Biochemist: The target is a DUF7674 domain-containing protein: MLPDAKIPLLIAQQIPALSPGMEQTGPVTQTIRTFTAYTKQLINKGQLQEVKKCFSMAGVLYRNGSTLLKNAIEDVFLYSISPFLEAQQYIKESLPQSLKHLRNQHLKNTLC

The starting nanobody, numbered sequentially along its chain, is: EVQLVESGGGLVQAGGSLRLSCVASGIGANLDLMAWYRQPPGNERDWVATIAGSTTFYADSVKGRFTVSRDNAKNTLYLQMNSLEPEDTATYYCWDLWQGIWGQGTLVTVSS

Predicted complex (target, then binder):
């Protein structure tokens, strides 16, 4: 399990454009909010290669993170990204399989 | 298509040292975001260390005793284990966080 305190440094190392937003402040959920906002900006700009990297990073964080980090990926990242996936099928194809599975479970739960 | 092969495990006395190797092969193999995990007999896999670019993170239980390093020319990840204790007995795995793949593991047994 990756330690929550190191998540901002890990993200900044792998996605340097996020370095200014990854100064160590607050809980890991705030880190994920910043990461999510950046990902949405990339989607809006149509920068698909960078979007794919962000989706892959979300998969890494979900597979290797604490329960708190996994919940943040689920409740913040996937929740915020889902409208873009519904509108743009080619972005949906860029999700890692673990996140595709999790999103499918959310869709089943919300169709009640 | 990326494959990971661990080696260097064996029987060692408490207080001794071992160096584990993880050789990455296949098209697209790289060592940019890698981890070491261990699975003690009859237990779950535990995170040991992560290397992300030039930055390393360690579990508290191994900090100061274990060192992760990388030789990109040989596509090899190393785990230097010093001051080994019987509780370090486990099968050690390397993990490619980007690809989501494991090696087959190498057994380390630390006798008292």

Structural biologist: All structures and binding effects here are predicted by computation, and none is measured.

Biochemist: The first design swaps a residue in the binder's CDR2, A52R. What does the alanine touch?

Structural biologist: That is unknown, since the starting nanobody has no reliable placement on the target. Predicted affinity decreases with the swap. The arginine version is just as uncertainly placed, so contacts cannot explain the drop.

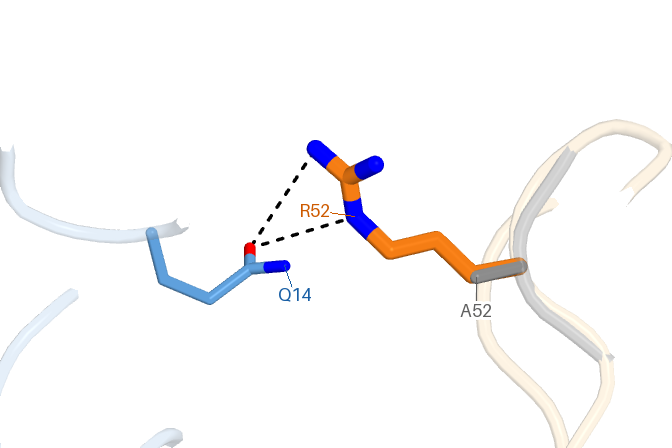
A52R near target Q14, with the old binder overlaid on the new pose; close-ups show old side chains in gray, new ones in orange and target residues in blue. Dashes in these pictures mark polar contacts in a single prediction; the text goes by what most predictions agree on, which may be fewer bonds.

Biochemist: What about D32T in CDR1, A52Y and S54H in CDR2, and W98T in CDR3, all together?

Structural biologist: The original residues have no dependable contacts to compare. Computed binding goes down, and we keep the starting sequence. The pose remains unresolved, and no single swap can be blamed.

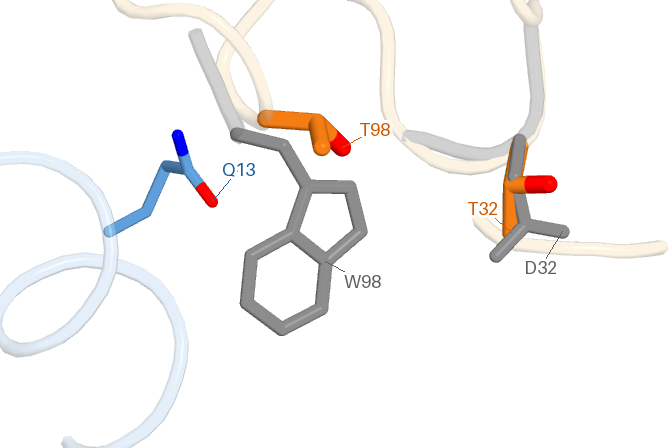
W98T and D32T near target Q13, with the old binder overlaid on the new pose.

Biochemist: Suppose the start takes L33M in CDR1, A52I and G53N in CDR2, and L97F in CDR3.

Structural biologist: Again, the old residues' partners are unknown. The combination is disfavored by the calculation. It adds bulk across the loops without yielding a credible complex.

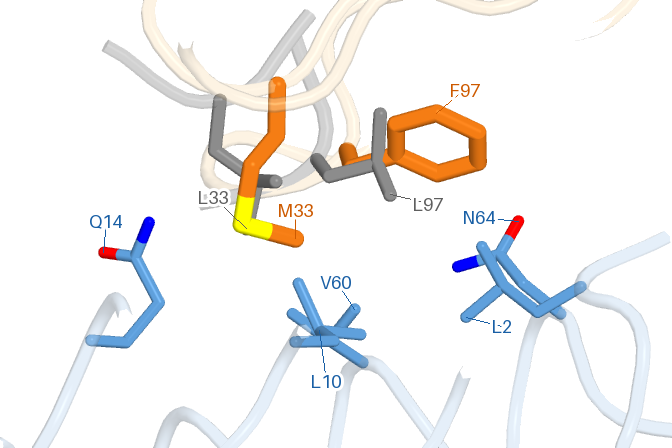
L97F and L33M with target L2, L10, Q14, V60 and N64.

Biochemist: And L33I with A52E, G53A and F57L in CDR2?

Structural biologist: These also replace residues with no established partners. Predicted affinity is lower, with no trustworthy structure to say why. The start remains the working design.

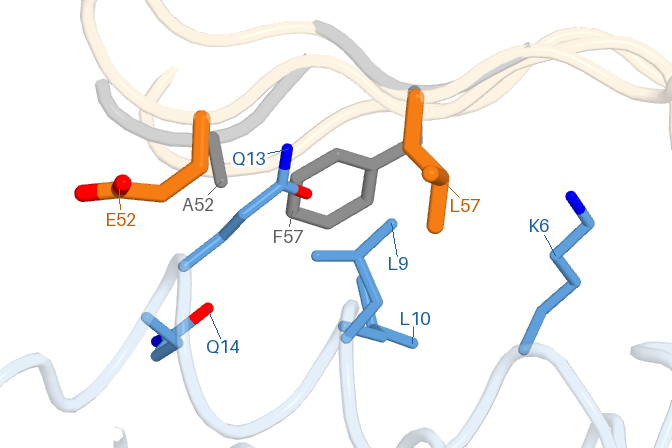
F57L and A52E near target K6, L9, L10, Q13 and Q14, with the old binder overlaid on the new pose.

Biochemist: How does W98Y fare alone, exchanging one aromatic for another in CDR3?

Structural biologist: The tryptophan has no contacts we can trust. Predicted affinity increases, and this becomes the working design. A defined pose emerges, in which Y98 lies against target S56 and V60, hydrogen-bonds to Q14 and makes a backbone hydrogen bond with R63. Tyrosine probably suits this partly polar helical surface because it offers a smaller ring for packing and a hydroxyl at its tip.

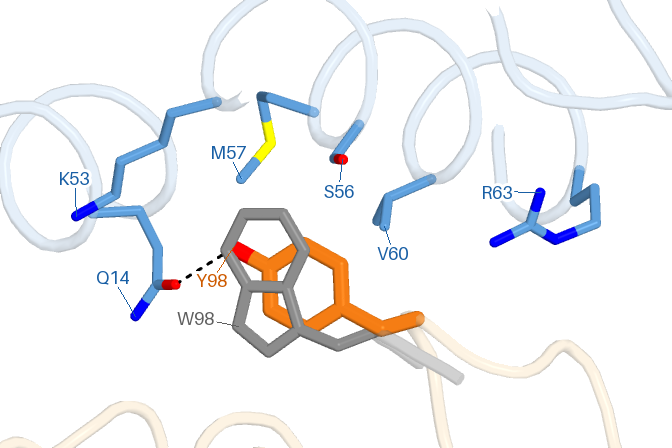
W98Y with target Q14, K53, S56, M57, V60 and R63.

Biochemist: With Y98 in place, what does G100L do in CDR3?

Structural biologist: The glycine just grazes target R63. Computed binding goes down sharply with leucine, and the pose becomes unreliable. A branched, greasy side chain may be a poor neighbor for that charged arginine.

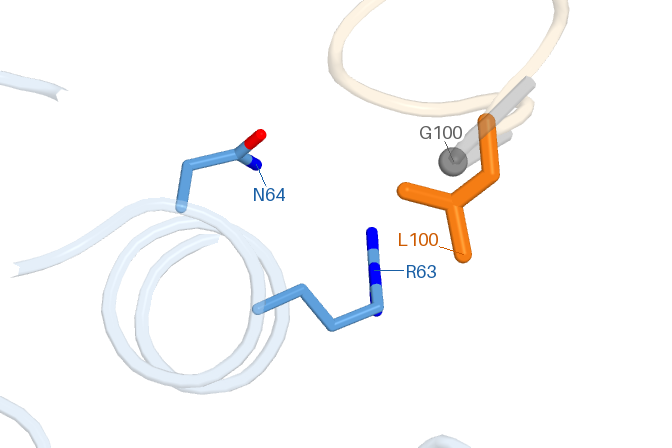
G100L with target R63 and N64.

Biochemist: Back in CDR2, what happens with F57S?

Structural biologist: The phenylalanine rests on target L9 and L10. The serine design is predicted to bind far more weakly, and its placement is uncertain. A small polar residue presumably cannot cover those leucines as the ring does.

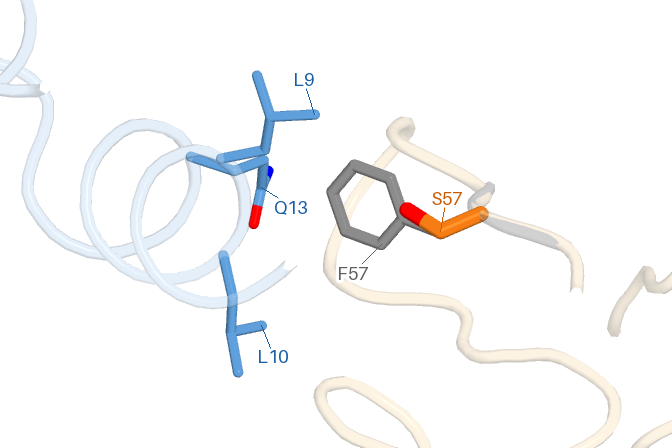
F57S near target L9, L10 and Q13, overlaid on the working design's pose.

Biochemist: What about removing a charge from CDR1 with D32S?

Structural biologist: The aspartate only brushes target Q14. Predicted affinity is essentially unchanged, so the working design keeps D32. Serine makes the same glancing contact, which suggests the charge contributes little here.

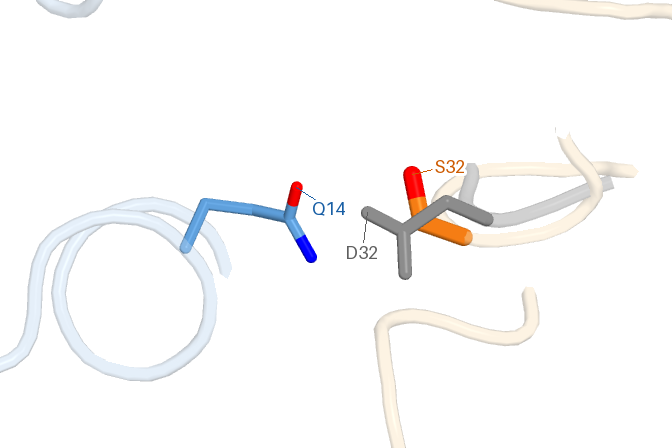
D32S with target Q14.

Biochemist: The next design combines L33D, S54Y, L97Y and Y98E. What do the old residues touch?

Structural biologist: Binder L33, L97 and Y98 all meet target V60. L97 also lies against N64, and Y98 reaches S56 and Q14. Both make backbone hydrogen bonds with R63, while binder S54 skims target Q13. Predicted affinity is much lower, and no convincing pose remains. Putting carboxylates around a nonpolar valine is a plausible cause, though the swaps cannot be separated.

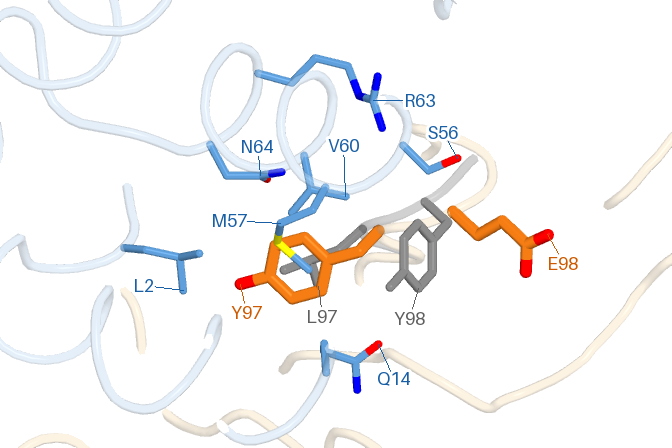
L97Y and Y98E near target L2, Q14, S56, M57, V60, R63 and N64, overlaid on the working design's pose.

Biochemist: And A52Q by itself?

Structural biologist: The alanine sits against target Q13, with a backbone hydrogen bond to it. Glutamine is strongly disfavored by the calculation and leaves the complex ill defined. There may be room for little more than a methyl group. That would fit the earlier arginine, tyrosine, isoleucine and glutamate designs, although they lacked reliable poses and most carried other swaps.

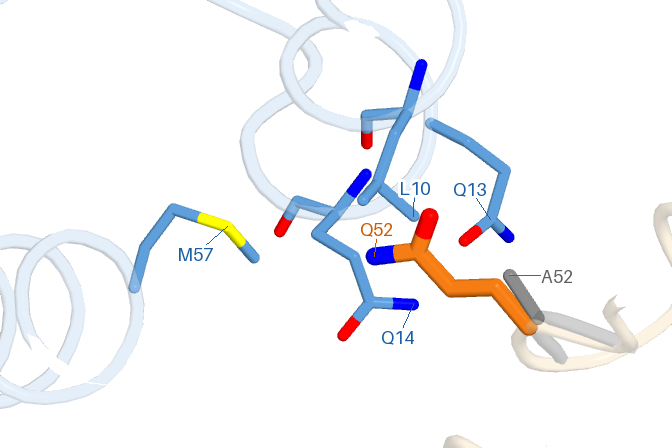
A52Q near target L10, Q13, Q14 and M57, overlaid on the working design's pose.

Biochemist: F57V keeps that position hydrophobic. How does it compare?

Structural biologist: It replaces the ring lying on target L9 and L10. Predicted affinity decreases, though less than with serine. The pose is doubtful, but valine may be too short to reach across the leucines.

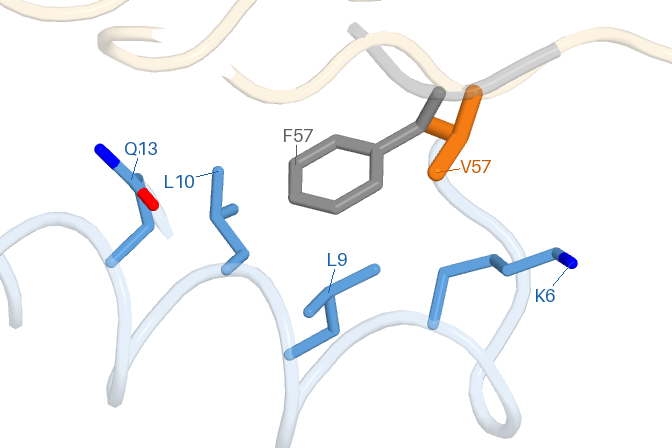
F57V with target K6, L9, L10 and Q13.

Biochemist: And F57Y, which keeps the ring?

Structural biologist: The same contact with target L9 and L10 is at stake. Computed binding goes down steeply, and the binder has no dependable placement. The added hydroxyl may crowd the site or be buried without a partner. So far, this patch seems to need both reach and a nonpolar tip.

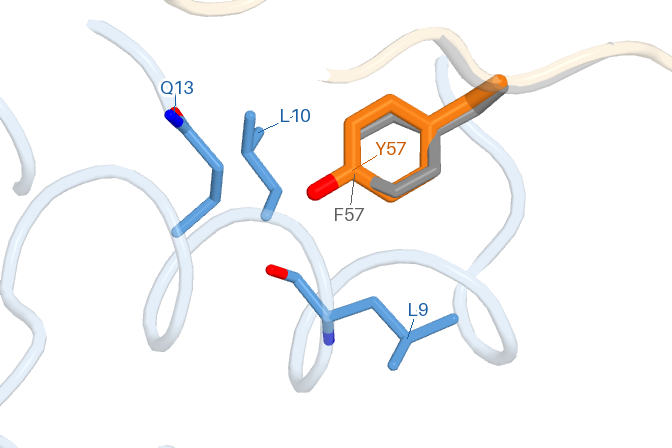
F57Y near target L9, L10 and Q13, overlaid on the working design's pose.

Biochemist: What does T50N do, also in CDR2?

Structural biologist: The threonine makes only marginal contact with target L2. Predicted affinity is far lower with asparagine, and the pose is no longer credible. So light a contact hardly explains the loss. Perhaps the β-branched threonine also supports the binder's own structure.

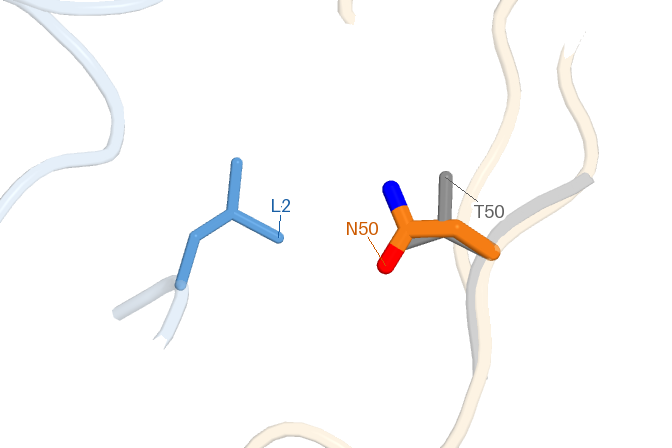
T50N near target L2, overlaid on the working design's pose.

Biochemist: Now take Y58D in CDR2 along with L97A, Y98E and G100L.

Structural biologist: Binder Y58 has no consistent partner. L97 and Y98 cover target V60 and its neighbors and bond to R63, which G100 grazes. This design is predicted to bind much more weakly, with no settled pose. G100L is damaging even alone, so we cannot tell what trimming the leucine or losing the rings adds.

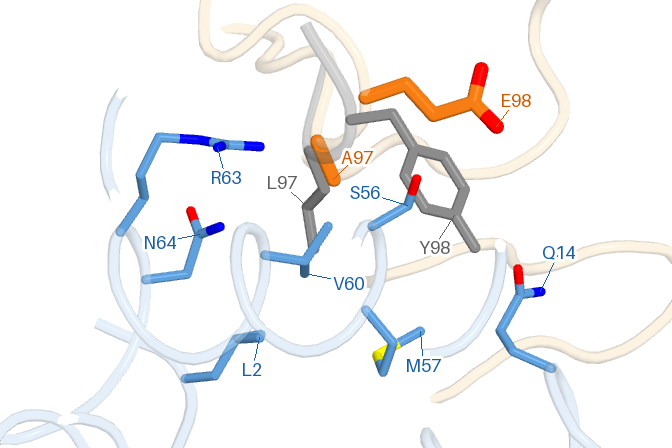
Y98E and L97A near target L2, Q14, S56, M57, V60, R63 and N64, overlaid on the working design's pose.

Biochemist: What about G100D?

Structural biologist: We start again from the glycine's faint contact with target R63. Predicted affinity increases greatly, making this the working design. D100 lies against R63 and forms a salt bridge with it, although binder W95 loses a hydrogen bond to target N64. Leucine is similar in size and has the opposite effect, so the complementary charge is the likely reason.

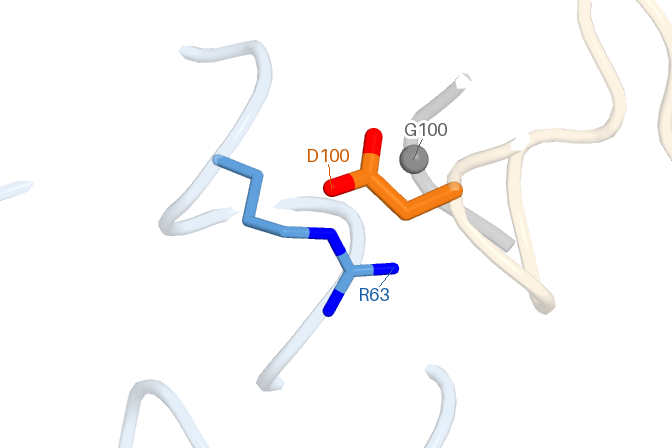
G100D with target R63.

Biochemist: With Y98 and D100 carried forward, how does F57M do?

Structural biologist: The phenylalanine still covers target L9 and L10. Computed binding stays about level, and the working design keeps F57. Methionine contacts the same leucines, and binder T55 now touches target L9 too. A long, flexible, nonpolar chain can apparently stand in for the ring.

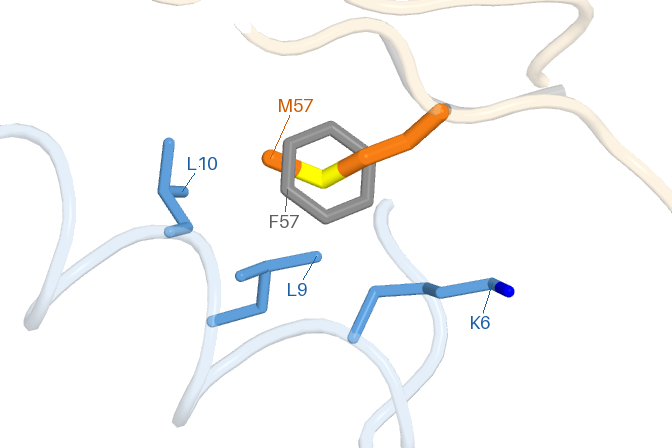
F57M with target K6, L9 and L10.

Biochemist: Suppose F57M comes with S54T and T55L in CDR2 and Q99K in CDR3.

Structural biologist: Beforehand, binder S54 skims target Q13, T55 rests against Q13 and hydrogen-bonds to it, F57 covers L9 and L10, and Q99 has no regular partner. The set is favored by the calculation and becomes the working design. L55 gives up the Q13 contacts to lie on target L9 and L10, while M57 now meets K6 and L10. T54 still only skims Q13, and K99 finds no lasting contact. Fuller hydrophobic coverage of that helix may explain the gain. F57M alone is neutral, but none of the other swaps is isolated, so the credit stays with the group.

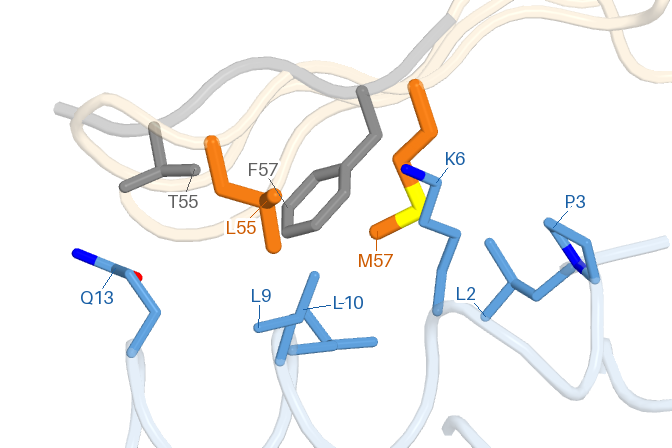
F57M and T55L with target L2, P3, K6, L9, L10 and Q13.

Biochemist: L97I only moves a branch in the side chain. What happens?

Structural biologist: The leucine sits on target V60 and makes a backbone hydrogen bond with R63. Predicted affinity decreases sharply, and the pose turns uncertain. Branching next to the backbone may spoil the fit against the valine or bend CDR3 away from that bond.

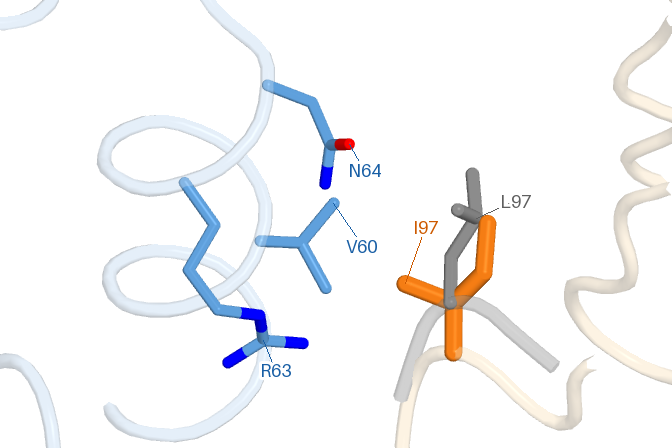
L97I with target V60, R63 and N64.

Biochemist: And D32M, L33V, Y98R and D100E together?

Structural biologist: Binder D32 now has a backbone hydrogen bond with target Q14, and L33 touches V60. Y98 lies across target Q14, S56, M57 and V60, bonding to Q14 and R63, and D100 pairs with R63. Computed binding goes down by a wide margin, with no reliable pose, so the working design stands. Losing the tyrosine's broad contact could be responsible, but so could the shorter valine, the longer acid or the methionine.

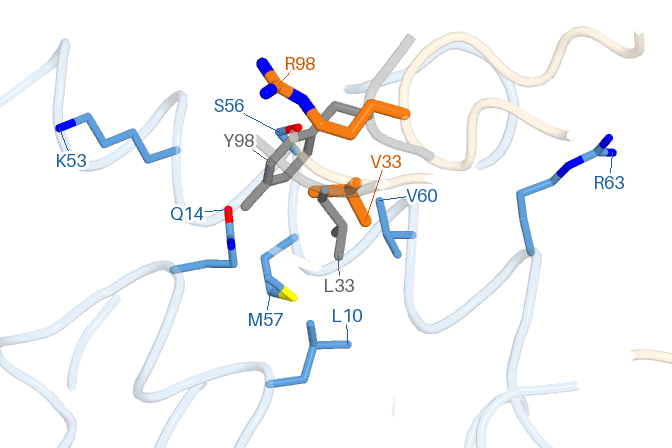
Y98R and L33V with target L10, Q14, K53, S56, M57, V60 and R63.

Biochemist: Which design comes out best overall?

Structural biologist: The one carrying W98Y, G100D, S54T, T55L, F57M and Q99K. Its predicted affinity is far higher than the start's, and its interface is modelled with confidence. Its sequence is: EVQLVESGGGLVQAGGSLRLSCVASGIGANLDLMAWYRQPPGNERDWVATIAGTLTMYADSVKGRFTVSRDNAKNTLYLQMNSLEPEDTATYYCWDLYKDIWGQGTLVTVSS

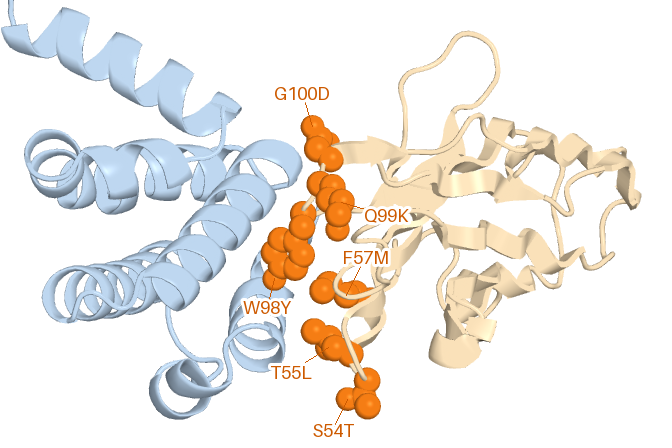
The whole final complex, with the target in pale blue, the binder in pale orange and side chains that differ from the start as orange spheres.

Biochemist: So what does this target want from a binder?

Structural biologist: Around target V60, the predictions favor leucines at binder positions 33 and 97 and a tyrosine at 98 that spans S56 and M57 and hydrogen-bonds to Q14. Target R63 is best met by aspartate at 100, alongside backbone hydrogen bonds with 97 and 98. The target's K6, L9 and L10 suit long nonpolar side chains, with methionine or phenylalanine at 57 and, in the best combination, leucine at 55.

The framework also contributes, though it is never varied: binder W47 lies on target M1, L2 and P3, and Y37 hydrogen-bonds to N64. Binder T50 rests on target L2, and position 32, which has a backbone bond with Q14, tolerates serine in an earlier design.

The predictions favor keeping alanine at 52 and threonine at 50. They argue against short or hydroxyl-bearing residues at 57, isoleucine at 97 and leucine at 100, and, on the weaker evidence of combined swaps, against charged residues at 33 and 98.